# Side-chain preferences of a minibinder for a Rhizobiaceae transmembrane protein

## The starting interface

The starting design was a 91-residue minibinder that laid two helices against a transmembrane protein from Rhizobiaceae, possibly represented here by a single domain. All structures and binding changes described below were predicted by computation, and none was observed experimentally.

Target sequence: MIIKFDPHQMNAMLREDDDFVDYFTKEIMPRHLPSFANMAASPQAAEMTRWGRRYAEHFGFSDPVYQIHFVVLMWRIGPDFFLFEPYRTILEDRDQSEKQRMERCNLEPTMAQEGQAIARSKNDYWFPQYMRNNMLGVPYDDIEEQYLAEIEGKKGDAQ

Starting design: SRFSKAQQKAIPEANAEGREFALEAYKEIRKLLREAKARGEKSTPVEVELPDGTIYTGVASDENARIVYKIIKRDAFFIILNQKMKALAAA

Predicted complex (target, then binder):
Amino acid sequence: MIIKFDPHQMNAMLREDDDFVDYFTKEIMPRHLPSFANMAASPQAAEMTRWGRRYAEHFGFSDPVYQIHFVVLMWRIGPDFFLFEPYRTILEDRDQSEKQRMERCNLEPTMAQEGQAIARSKNDYWFPQYMRNNMLGVPYDDIEEQYLAEIEGKKGDAQ
Amino acid sequence: SRFSKAQQKAIPEANAEGREFALEAYKEIRKLLREAKARGEKSTPVEVELPDGTIYTGVASDENARIVYKIIKRDAFFIILNQKMKALAAA
Repeated sequence: MIIKFDPHQMNAMLREDDDFVDYFTKEIMPRHLPSFANMAASPQAAEMTRWGRRYAEHFGFSDPVYQIHFVVLMWRIGPDFFLFEPYRTILEDRDQSEKQRMERCNLEPTMAQEGQAIARSKNDYWFPQYMRNNMLGVPYDDIEEQYLAEIEGKKGDAQ
Repeated sequence: SRFSKAQQKAIPEANAEGREFALEAYKEIRKLLREAKARGEKSTPVEVELPDGTIYTGVASDENARIVYKIIKRDAFFIILNQKMKALAAA
């Protein structure tokens, strides 16, 4: 999904975090993330979006327009979408501009790749403690996988 | 922090409750999918009442059932968290 803006006006309006978050939750979420519109005014949505801006900056997105696109992917796919292909490879290609990388993130993933990223994402990674652990390589203990396999009629592998 | 200690505690609580909710829904989805497959069908329509009374509607198959589970889990988490945050604000 590509969101079009007047970049001169948007850069000035969205420099400060509070303005960025206010715009995202009041304008972007209702238009482009309608399944989350009921919670857009909540303080938790604001906090998650604020952290999302920091993650976008970590990947070299300095233009608020492309920061918005990055955070939209965090909401739509998962807060850790950048761990999965093809998003990971695209975002790591720092020889390309933030515009090029974001356009590729919206155009190159197949439906199967997007579906796998959604299925594997961890909502815990919205919260900095869990995301920091992921970036440090701390294993995610996912007892959930065992429960899902049991429901599917599969027993866990030999342990 | 922008959140109080009570609000911070609500996050892992909502995550665990949302997971529990979604696992129960997944049991029903897999039951419906097994019944559809016994009839020679590859998929089944599903409807799940989320914690705020809204209805998730979709079509489940072997190929997408974990994606459906994850969507329900994510939506339940946000609904439950929002309910907890509203309750804390009203107290």

The binder's first helix ran along target residues Glu144 to Glu152. Its second helix shared that surface, crossed the target's Gly115 to Ser121, and reached a hydrophobic pocket around the target's Phe36 and Trp75. The binder's N-terminal loop lay beside target Gln44, Glu47 and Arg50. Each mutant carried one binder edit and was compared with the template, the best design up to that point.

## The periphery and the hydrophobic pocket

Arg34Lys replaced a first-helix arginine that only grazed target Ile151. Predicted binding was unchanged. The lysine found no lasting partner, suggesting that this position contributed little.

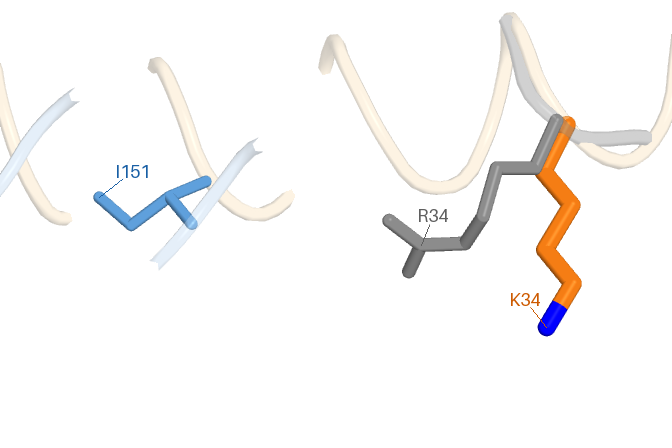
Arg34Lys beside target Ile151, with the old side chain in gray, the new one in orange and the target in blue. Throughout, dashed lines are the polar contacts of just the one model drawn; a bond that most other predictions lack is treated as absent in the text.

Ser61Asn altered a loop residue with no stable hold on the target. The edit was predicted to be harmless, presumably because asparagine also stayed clear of the interface.

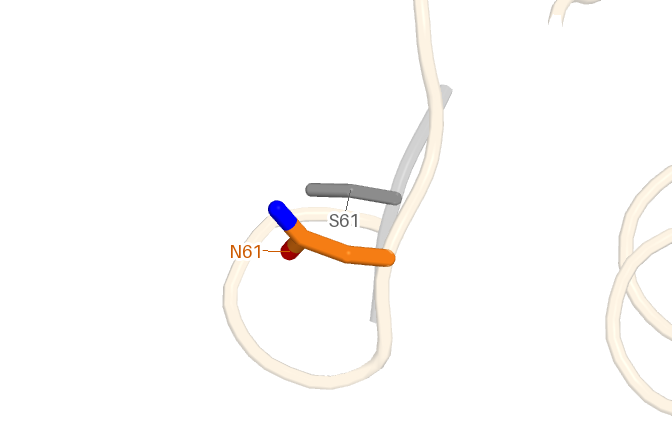
Ser61Asn, with no target residue near enough to draw.

Arg2Tyr changed a loop arginine that lay against target Glu47 and the like-charged Arg50. It was predicted to weaken binding. Tyrosine retained only Arg50, so relieving the charge repulsion apparently did not compensate for a poorly suited ring.

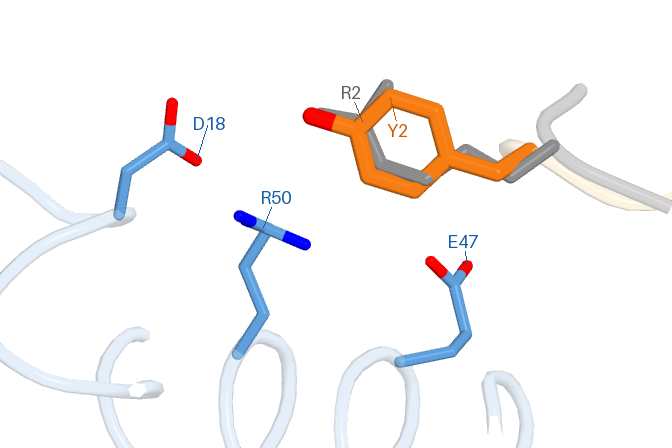
Arg2Tyr with target Asp18, Glu47 and Arg50.

Phe78Leu changed the second-helix residue seated among target Phe36, Met39, Met48, Trp75 and Trp126. The result was a large predicted gain, and this mutant became the template. Leucine kept these partners except Trp126, while binder Ser1, Phe3 and Gln8 picked up target Tyr130. The benefit may have come from the binder settling differently in this sequence context, more than from the pocket itself.

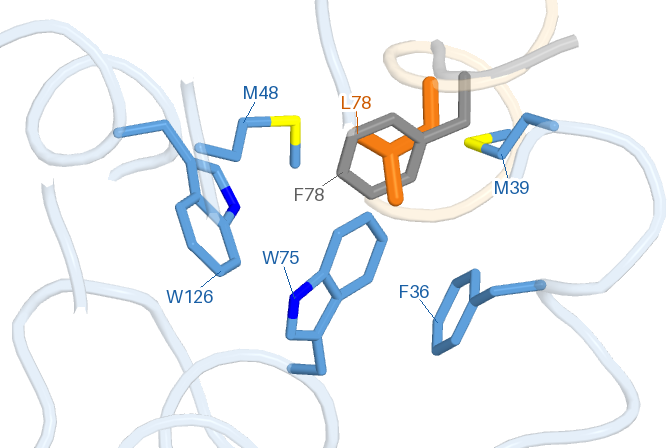
Phe78Leu among target Phe36, Met39, Met48, Trp75 and Trp126.

## The face of the first helix

Leu23Gly removed a side chain resting on target Tyr147 and Leu148. Predicted binding was reduced. Glycine merely brushed target Tyr147 and Ile151, probably costing both hydrophobic burial and helix stability.

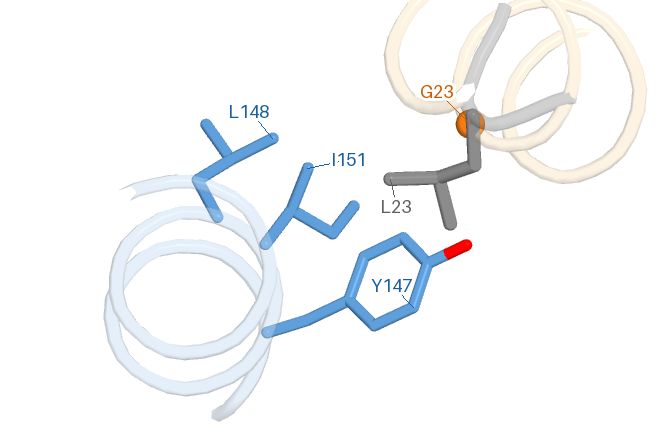
Leu23Gly with target Tyr147, Leu148 and Ile151.

Leu23Val shortened the same leucine beside target Tyr147 and Leu148. This too was expected to hurt. Valine reached Tyr147 alone, which suggested that hydrophobicity without sufficient length was not enough.

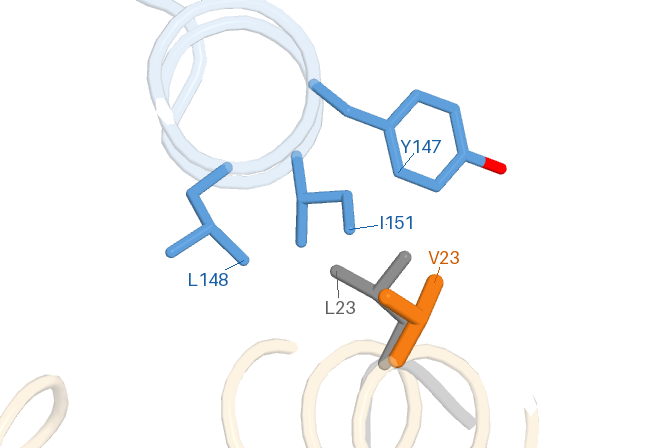
Leu23Val with target Tyr147, Leu148 and Ile151.

Ala16Phe placed a ring where alanine had no persistent target contact. It made no appreciable difference to predicted binding. Phenylalanine reached target Pro139, but a hydrogen bond between binder Asp52 and target Asn38 disappeared, perhaps offsetting any benefit.

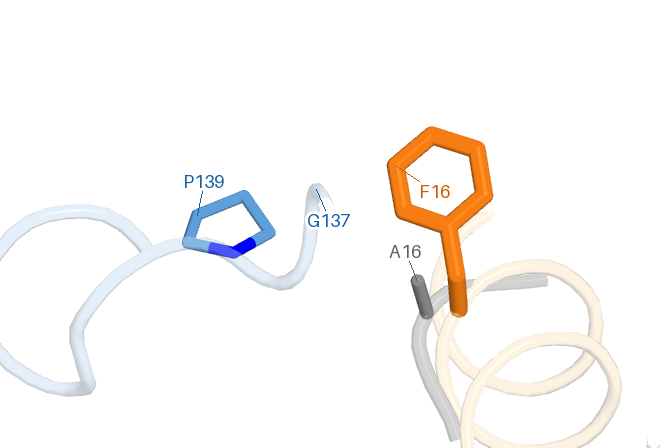
Ala16Phe near target Gly137 and Pro139.

## The middle of the second helix and the N-terminal loop

Lys70Gly removed a lysine that lay across target Ile118 and Ala119 and hydrogen-bonded to the latter's backbone. Predicted binding improved, and the edit was carried forward. Glycine hardly met those residues, but binder Lys73 gained a hydrogen bond to the backbone of target Ser121, and binder Phe77 reached target Trp126. Removing bulk probably let the helix sit more closely, outweighing glycine's usual cost to helix stability.

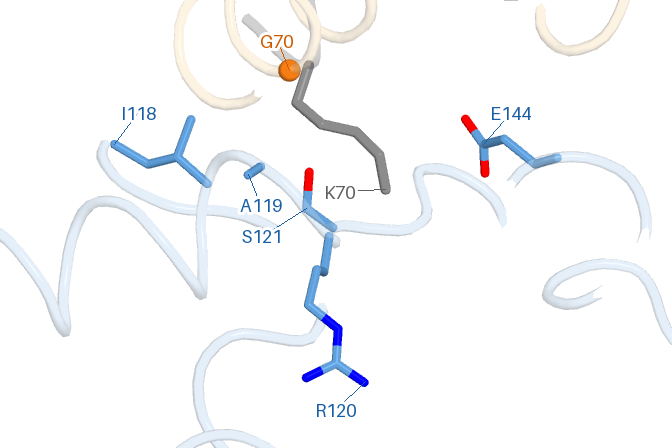
Lys70Gly with target Ile118, Ala119, Arg120, Ser121 and Glu144.

Phe3Leu replaced a loop ring that contacted target Pro43, Gln44, Glu47, Phe127 and Tyr130. Predicted binding stayed level. Leucine still met Pro43, Glu47 and Tyr130, so a smaller hydrophobic group seemed sufficient.

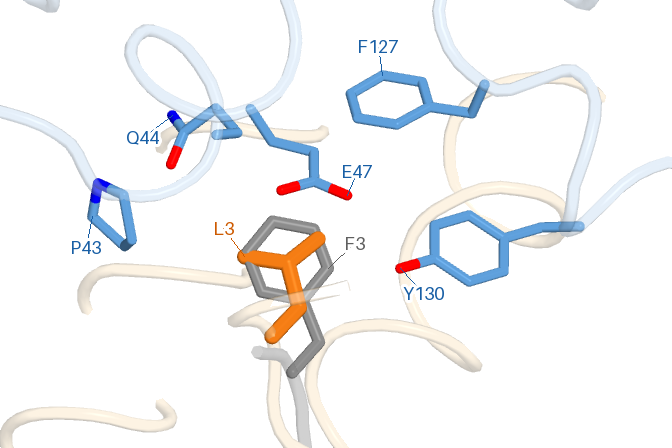
Phe3Leu among target Pro43, Gln44, Glu47, Phe127 and Tyr130.

Arg2Leu removed an arginine that, in this template, formed a salt bridge with target Glu47 while lying against target Arg50. Neither a gain nor a loss was predicted. Leucine only skimmed Glu47, which now accepted a hydrogen bond from binder Ser1. The lost attraction and lost repulsion may have balanced, without the bulky ring that tyrosine had introduced.

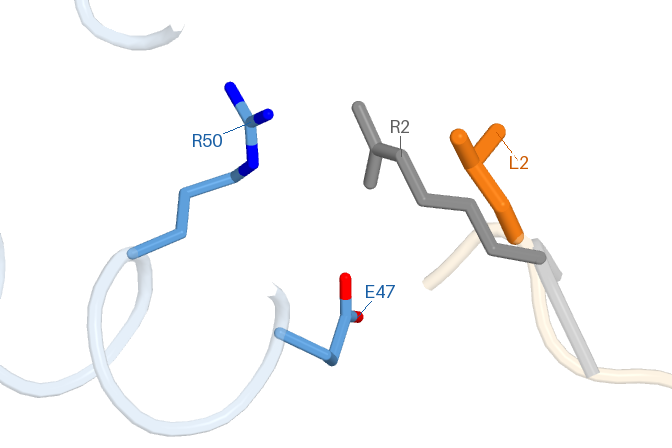
Arg2Leu beside target Glu47 and Arg50.

Gly70Val added a branched side chain where glycine had made only glancing contact with target Ile118 and Ala119. A large predicted loss followed. Valine pressed against both, while binder Arg2 lost its salt bridge and binder Phe3 and Gln8 left target Tyr130. The added bulk plausibly wedged the helix out of position.

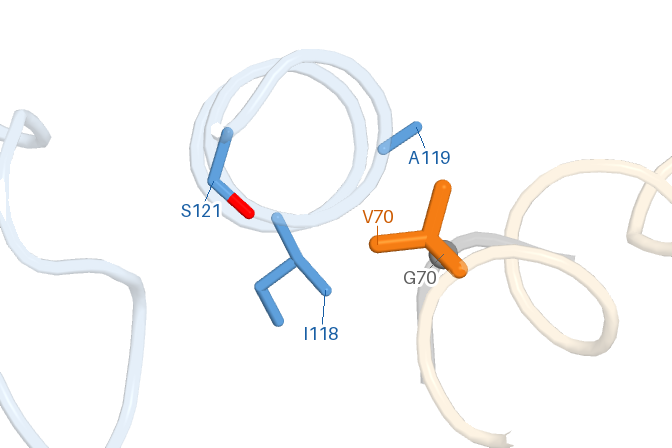
Gly70Val with target Ile118, Ala119 and Ser121.

## Hydrophobic positions along both helices

Leu23Arg put a charged residue in place of the leucine on target Tyr147 and Leu148. Predicted binding was essentially unchanged. Like valine, arginine contacted only Tyr147, so the contacts did not explain their different outcomes. Its long aliphatic stem and good helix propensity may have stood in for leucine as glycine and valine could not.

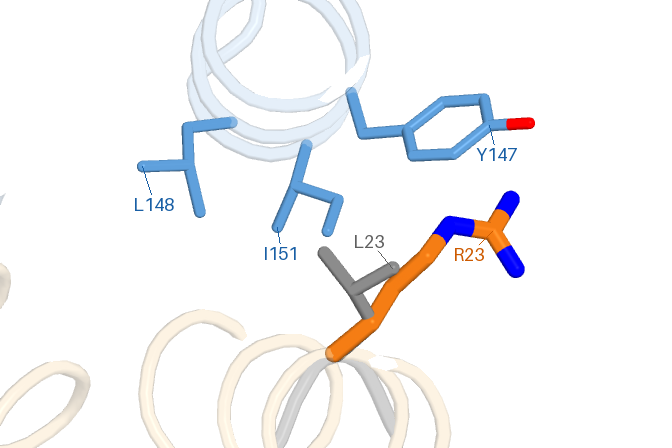
Leu23Arg with target Tyr147, Leu148 and Ile151.

Phe77His exchanged a second-helix ring nestled against target Asn123, Trp126 and Phe127 for a smaller, polar one. It was predicted to weaken binding greatly. Histidine touched and hydrogen-bonded to Asn123 but left the aromatic partners, suggesting that a polar bond could not replace a broad nonpolar face.

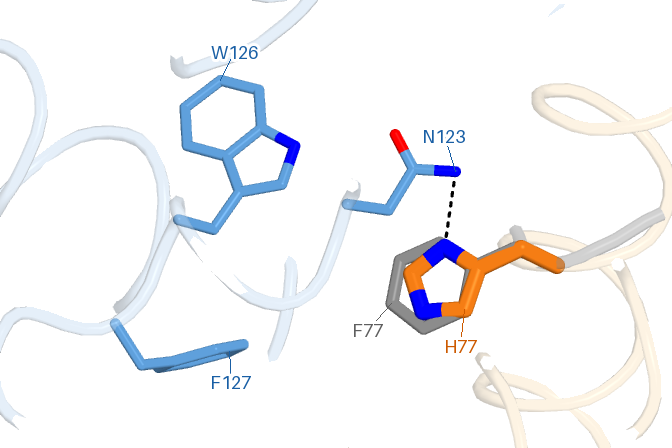
Phe77His with target Asn123, Trp126 and Phe127.

Phe77Met substituted a flexible hydrophobic chain for the same ring beside target Asn123, Trp126 and Phe127. Again, predicted binding was sharply reduced. Methionine retained only Asn123, implying that the ring's shape mattered as well as its hydrophobicity.

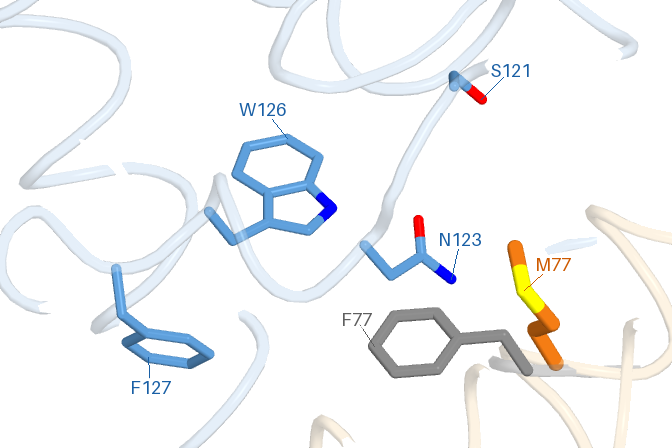
Phe77Met with target Ser121, Asn123, Trp126 and Phe127.

Leu78Arg changed the leucine then in contact with target Phe36, Met39 and Trp75. The edit was predicted to be harmful. Arginine kept these neighbours and hydrogen-bonded to the Trp75 backbone, but burying a charge in a hydrophobic pocket probably cost more than the bond returned.

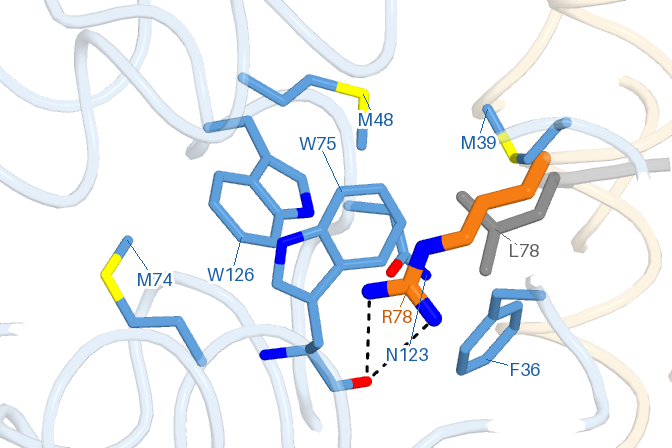
Leu78Arg among target residues including Phe36, Met39, Met48 and Trp75.

Tyr26Leu removed a first-helix tyrosine that covered target Leu148, Ile151 and Glu152 and hydrogen-bonded to the glutamate. Predicted binding held steady. Leucine touched only Ile151, but new contacts from binder Leu23 to target Ile151 and from binder Lys73 to target Glu144 may have compensated.

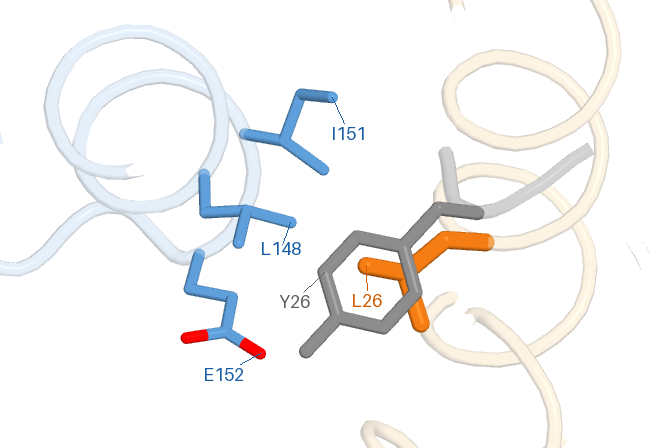
Tyr26Leu with target Leu148, Ile151 and Glu152.

Ile67Thr replaced a second-helix isoleucine lying against target Gly115 and Ile118. It was predicted to strengthen binding and joined the template. Threonine kept the same partners, while binder Gln8 and Pro12 made new contacts with target Tyr130 and binder Ile11 met target Asp124. Similar shifts had accompanied unhelpful edits, so they did not explain the gain. A smaller, more polar residue may simply have suited this site.

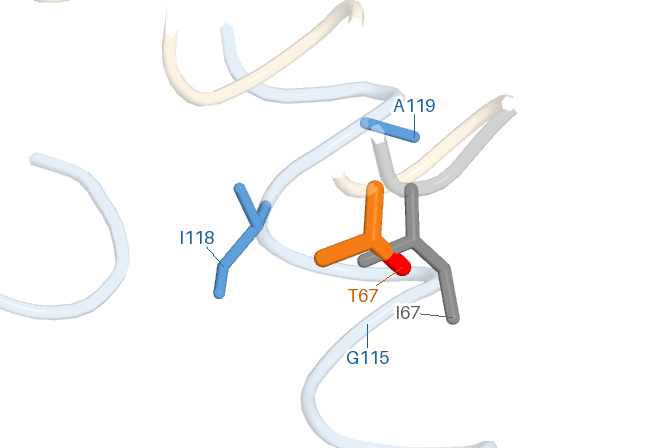
Ile67Thr with target Gly115, Ile118 and Ala119.

Leu78Phe restored the original ring where leucine contacted target Phe36, Met39, Met48 and Trp75. Predicted binding was unchanged, and the template kept leucine. Phenylalanine held those contacts and added target Ala45, while binder Tyr69 reached target Ala119. Leucine's earlier advantage thus appeared to depend on context, perhaps fading once binder positions 67 and 70 were smaller.

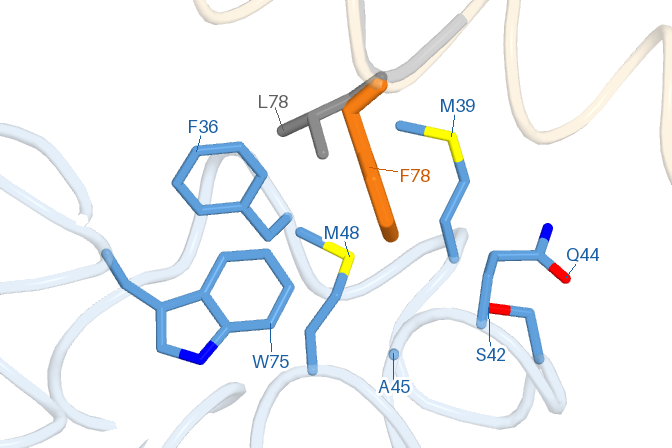
Leu78Phe among target residues including Phe36, Met39, Ala45, Met48 and Trp75.

## The interface as a whole

The best design was Ile67Thr+Lys70Gly+Phe78Leu. Its predicted binding was greatly improved over the start, and its interface was modelled with confidence.

Final design: SRFSKAQQKAIPEANAEGREFALEAYKEIRKLLREAKARGEKSTPVEVELPDGTIYTGVASDENARTVYGIIKRDAFLIILNQKMKALAAA

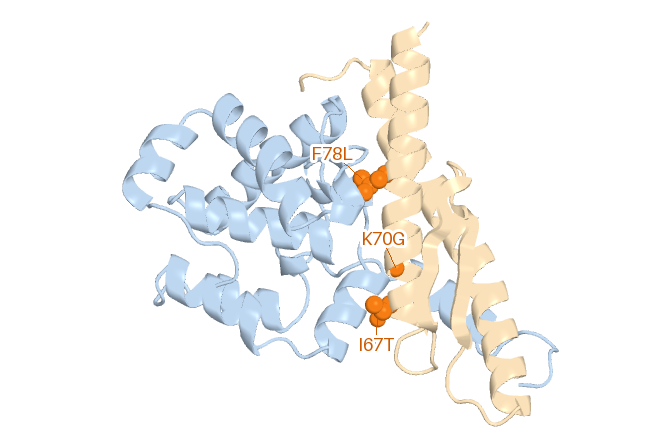
The final complex, with the target in pale blue, the binder in pale orange and the side chains that differ from the start as orange spheres.

The predictions favored a closely seated second helix, with glycine at binder position 70 and threonine over isoleucine at 67. They strongly favored phenylalanine at 77, although its only final contact, with target Asn123, left that preference partly unexplained. Position 78 called for a hydrophobic residue, with leucine serving well in both contexts tested. On the first helix, position 23 suited a long side chain such as leucine or arginine, whereas binder positions 3, 16, 26, 34 and 61 tolerated the edits tried.

Polar contacts completed the modelled interface, though none of the following was tested by an edit: binder Arg66 paired with target Glu145 and Glu152, binder Lys73 paired with target Glu144, and binder Asn82 hydrogen-bonded to target Gln44. In a binder for this target, the predictions argued against bulk at position 70, histidine or methionine at 77, a buried charge at 78, short residues at 23 and tyrosine at 2.